Engineer: The target is a DUF3331 domain-containing protein from Burkholderiaceae: MQTLAPAANGMRITILESSGDRLLVRWVESGKCHFGEQRWRLGIASRSGTCALSGQYIRRGQMVYRPAERPRPPNHTAMIAPEALAQRL

The starting minibinder is: DRGLRFSYGWWEKDGRVVLTVSARPRGGRRIVTAVASIPLPARRSRAYYRRKRREFLRLRREARRRLAQ

Where do they meet?

Analyst: The binder's first strand pairs with the target's backbone at K32, H34 and G36. Binder R5 forms salt bridges with target E17 and E37, W10 lies along target G31 to H34, and W11 rests on target C33, F35, P71, P73 and P74. All structures and outcomes here are computed, with no experimental measurements.

Engineer: Judge the design with R5->V and W11->Y: does binding drop?

Analyst: Yes, it is predicted to drop. Valine cannot form R5's salt bridges, and the smaller tyrosine loses target P71 and P73. Either loss could be responsible.

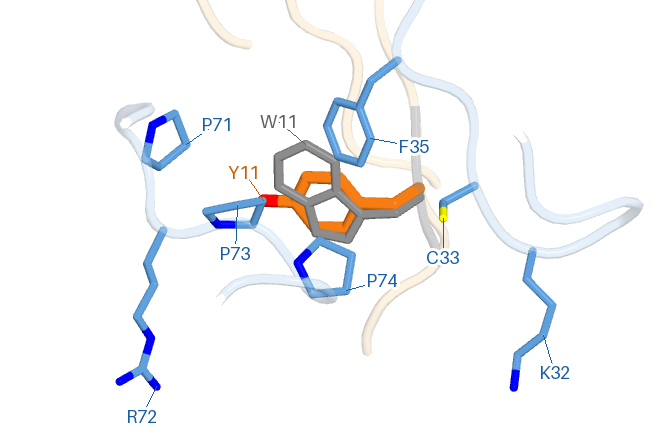
W11->Y near target C33, F35 and P71 to P74, with the old side chain gray, the new one orange and target residues blue. The close-ups each come from a single predicted structure, whose polar contacts are dashed; only those that persist from model to model count as bonds in the text.

Engineer: Hypothetically, would R44->F make binding worse or better?

Analyst: Worse, in the prediction. Binder R44 sits in a loop and only grazes target G31. With phenylalanine there is no reliable pose, which so light a contact does not explain.

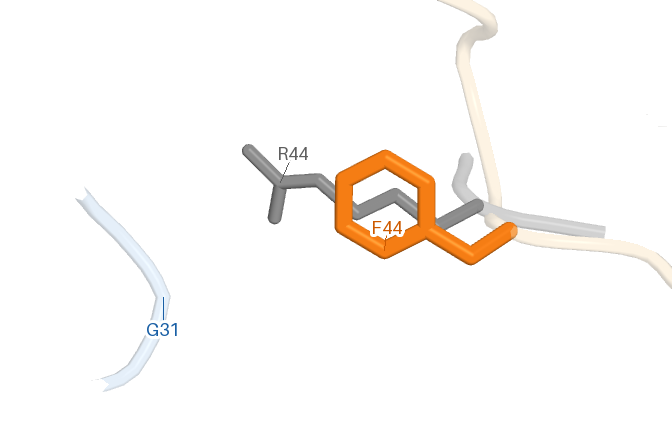
R44->F beside target G31.

Engineer: Is the binder improved by E12->Q with R29->Q?

Analyst: It appears so; predicted binding rises, and this design becomes the current lead. Binder Q12 keeps the backbone pairing with target K32 and adds a hydrogen bond to target G31's backbone, as does binder R44. In a binder loop, Q29 removes a positive charge near target R22. Either swap may help.

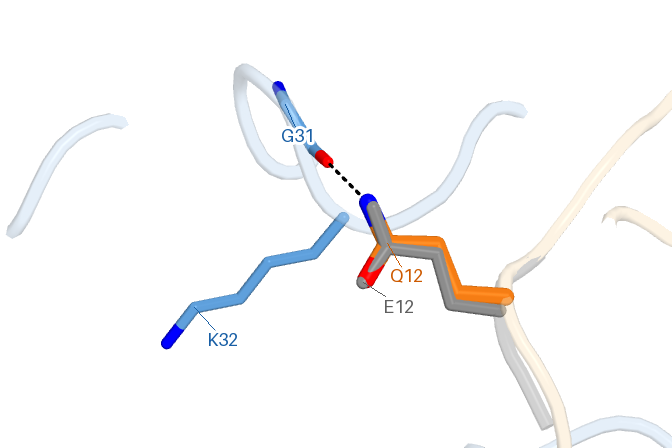
E12->Q beside target G31 and K32.

Engineer: Judge R5->F with I31->D: does binding fall from the current lead?

Analyst: Yes, the modelled fall is large. Binder F5 has no lasting contact where arginine bridged target E17 and E37. In the binder loop, D31 trades isoleucine's packing on target R39 for a salt bridge, which apparently cannot rescue the pair.

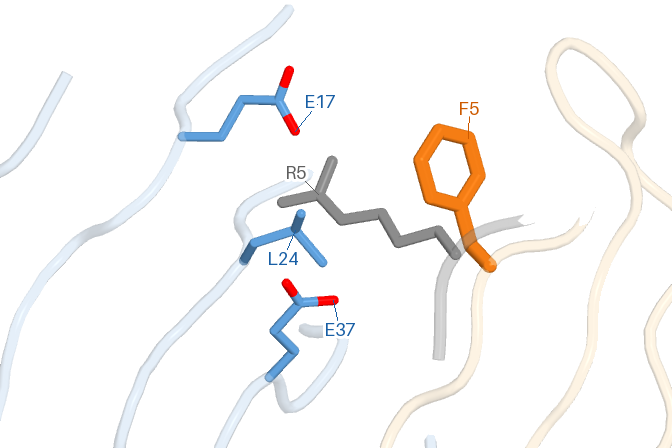
R5->F near target E17, L24 and E37.

Engineer: Would S7->V make things worse or better?

Analyst: Worse, as computed. Serine in the first strand rests on target E37. Valine touches G36 as well, but binder R5 loses its bridge to target E17, and binder R24 comes near the like-charged target R39. The branched side chain may disturb its neighbours.

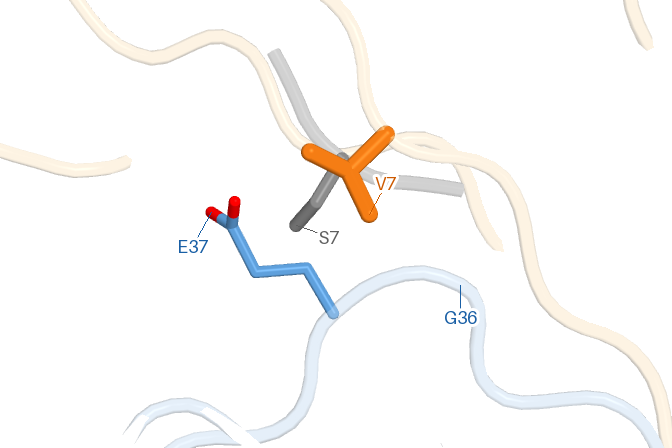
S7->V beside target G36 and E37.

Engineer: Does the binder gain from F6->K with I31->V?

Analyst: It appears not; predicted binding worsens sharply, and no pose is trustworthy. Binder F6 had no stable target contact, so it may support the binder's own fold, while I31 lay against target R39. The two effects cannot be separated.

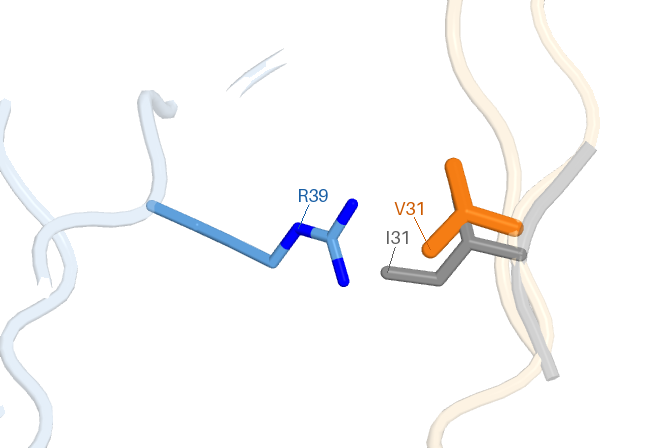
I31->V near target R39.

Engineer: Judge W10->R with R44->D: does binding drop?

Analyst: Yes, steeply in the prediction, with no dependable pose. The swaps remove the broad ring covering target G31 to H34 and the arginine that donates a hydrogen bond to G31's backbone. Both may matter.

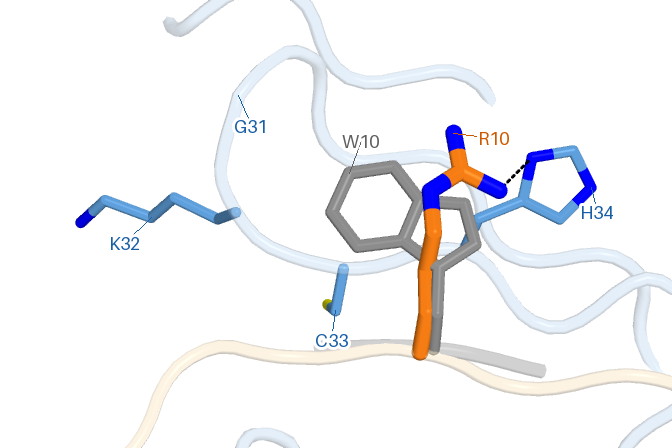
W10->R beside target G31, K32, C33 and H34.

Engineer: Would W10->Y alone be worse or better?

Analyst: Much worse, by prediction. Tyrosine keeps the backbone pairing and packing with target H34 but loses G31, K32 and C33, and binder R44's hydrogen bond goes too. A single ring seems too small to cover this stretch.

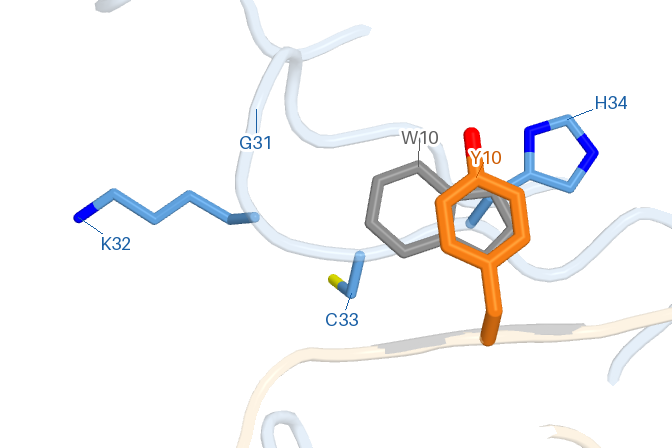
W10->Y beside target G31, K32, C33 and H34.

Engineer: Is the binder improved by G9->M?

Analyst: It appears so; computed binding climbs, making this the current lead. Glycine only brushed target H34 and F35, whereas methionine packs against target F35, Q38 and E69. Binder T20 gains target P71, and S7 trades packing on target E37 for a hydrogen bond to its backbone. A side chain here probably fills a gap and steadies the strand.

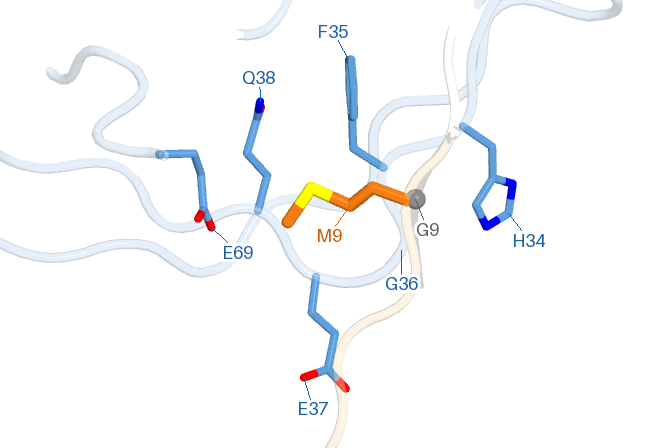
G9->M near target F35, Q38 and E69.

Engineer: Judge the design with I31->Y and T33->I: does binding drop?

Analyst: Yes, it is expected to. Binder Y31 rests on target R39 just as isoleucine did. In the third strand, T33 skimmed target R70 and P71, and I33 skims E69 and R70. These small differences leave the decline unexplained.

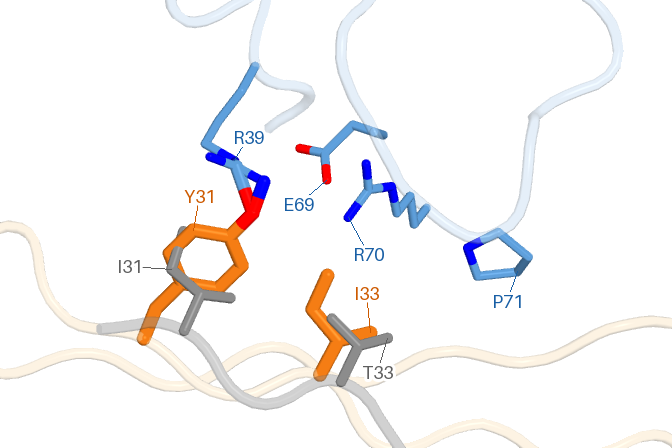
I31->Y and T33->I near target R39, E69, R70 and P71.

Engineer: Would R44->Y make binding worse or better?

Analyst: Worse, as modelled. Tyrosine still hydrogen-bonds to target G31's backbone but loses arginine's packing there. A long, flexible side chain may fit this loop better than a ring.

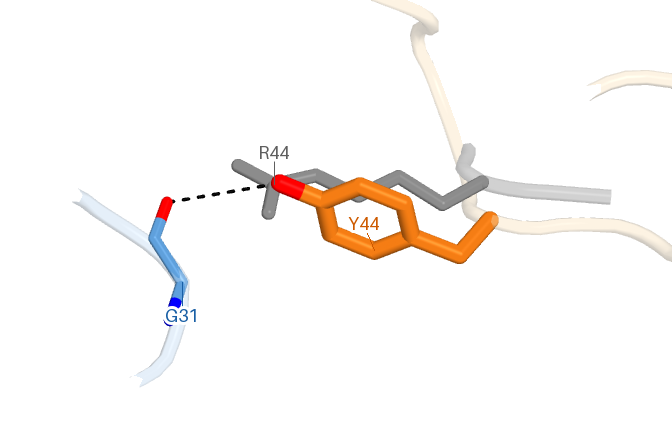
R44->Y beside target G31.

Engineer: Does R24->M improve the binder?

Analyst: It appears not; predicted binding weakens. Binder R24, in the second strand, lies near the like-charged target R39. Methionine removes that pairing and makes no lasting contact. The contacts do not explain why arginine does better.

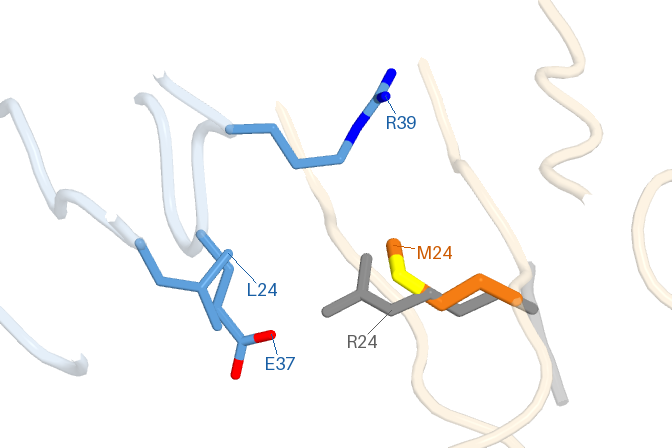
R24->M near target L24, E37 and R39.

Engineer: Judge Y8->M with W11->F: does binding drop?

Analyst: Yes, the computed drop is large. Binder F11 keeps tryptophan's partners, but M8 loses the backbone hydrogen bond to target G36, and binder M9 loses target Q38. Weaker strand pairing is a plausible cause, though neither swap is isolated.

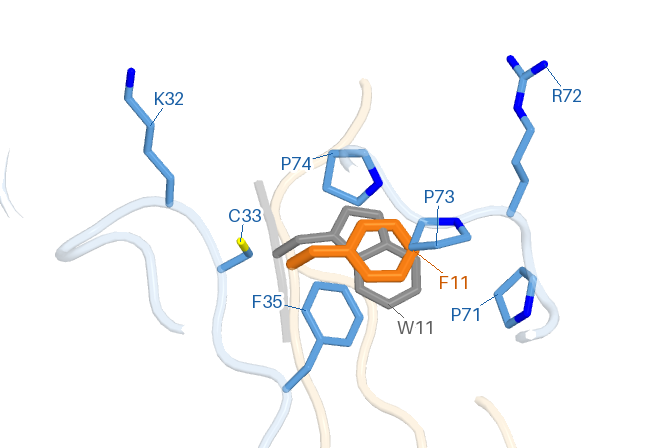
W11->F near target C33, F35 and P71 to P74.

Engineer: Would W11->Y by itself be worse or better?

Analyst: Far worse, in the prediction. Tyrosine keeps target C33 and P74 but loses F35, P71 and P73. Binder M9 also loses target Q38, and T20 loses P71. Tryptophan's large, mostly nonpolar face seems suited to spanning the target's strand and proline-rich loop.

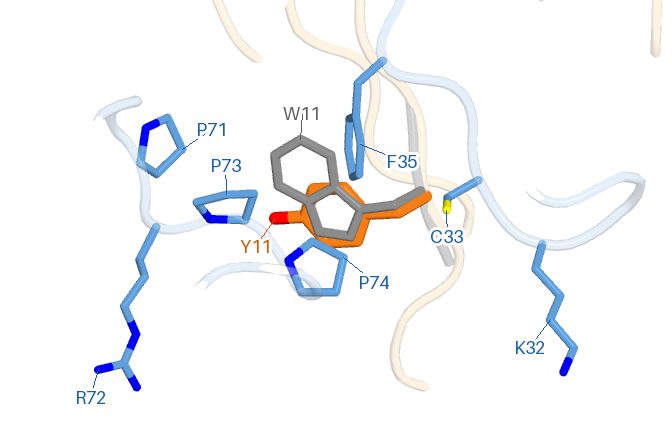
W11->Y near target C33, F35 and P71 to P74.

Engineer: Is the binder improved by M9->A?

Analyst: It appears so; predicted binding rises, and this design is now the current lead. Alanine keeps target F35 while giving up Q38 and E69, and binder S7 returns from hydrogen bonding to packing on target E37. A methyl group may supply the useful contact without having to fit a long, flexible chain.

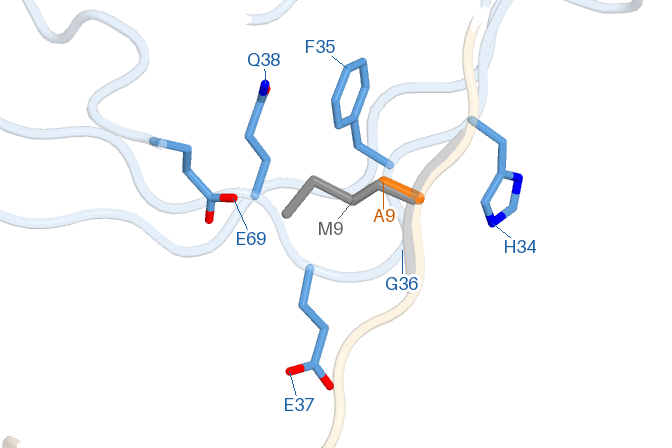
M9->A near target F35, Q38 and E69.

Engineer: Judge A9->N: does binding drop?

Analyst: Yes, as modelled. Asparagine still touches target F35 and adds a hydrogen bond to G36's backbone, while binder S7 gains one to target E37's. Those bonds may not repay the cost of taking a polar amide out of water.

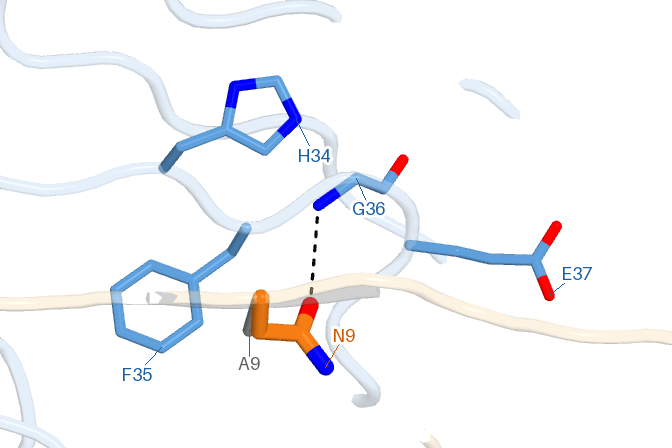
A9->N beside target F35 and G36.

Engineer: Would A9->K be worse or better?

Analyst: Much worse, as computed. Lysine keeps target F35, hydrogen-bonds to E37's backbone and forms a salt bridge with E69. However, binder T20 and V35 lose target P71, and binder I31 loses target R39. Accommodating the charge may push the binder's sheet away.

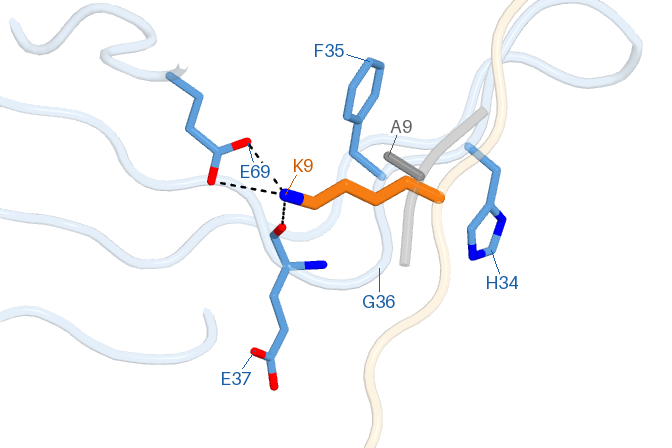
A9->K near target F35, E37 and E69.

Engineer: Does the binder gain from F6->W with A9->R?

Analyst: It appears not; predicted binding falls heavily, with no credible pose. Binder F6 only grazed target E37, and A9 sat against target F35. Arginine may share lysine's difficulty, but the bulkier W6 could also contribute.

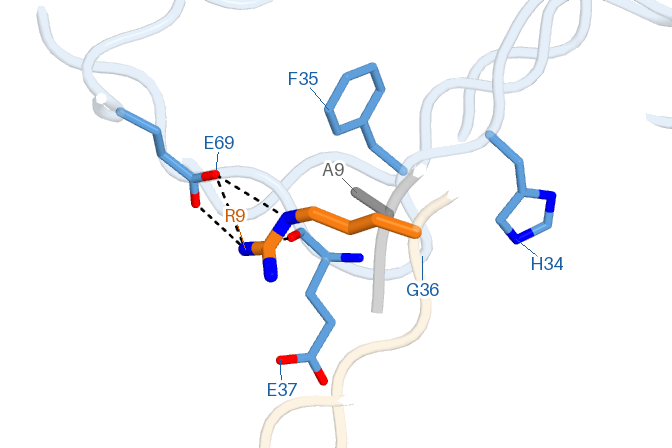
A9->R near target F35, E37 and E69.

Engineer: Which design is best overall?

Analyst: The one carrying G9->A, E12->Q and R29->Q. It has a confidently modelled interface and is predicted to bind far better than the start: DRGLRFSYAWWQKDGRVVLTVSARPRGGQRIVTAVASIPLPARRSRAYYRRKRREFLRLRREARRRLAQ

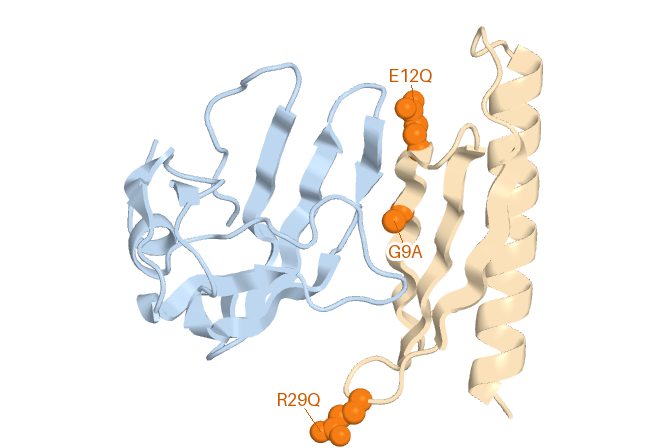
The whole final complex, with the target pale blue, the binder pale orange and side chains that differ from the start as orange spheres.

Engineer: What does this target want from a binder?

Analyst: The predictions favor a strand paired with target K32, H34 and G36, carrying two tryptophans: W10 over target G31 to H34, and W11 between target F35 and the prolines. Binder position 9 does best with a small nonpolar side chain against target F35, and position 7 prefers serine to valine.

Around that core, they favor binder R5 facing target E17 and E37, R44 at target G31, and, as a pair, Q12 and Q29. Binder I31 rests on target R39, with T20 and V35 on target P71. They disfavor tyrosine in place of either tryptophan, polar or charged side chains at 9, aromatic rings at 44 and methionine at 24. An added hydrogen bond or salt bridge is no guarantee of better predicted binding, especially when existing packing is lost.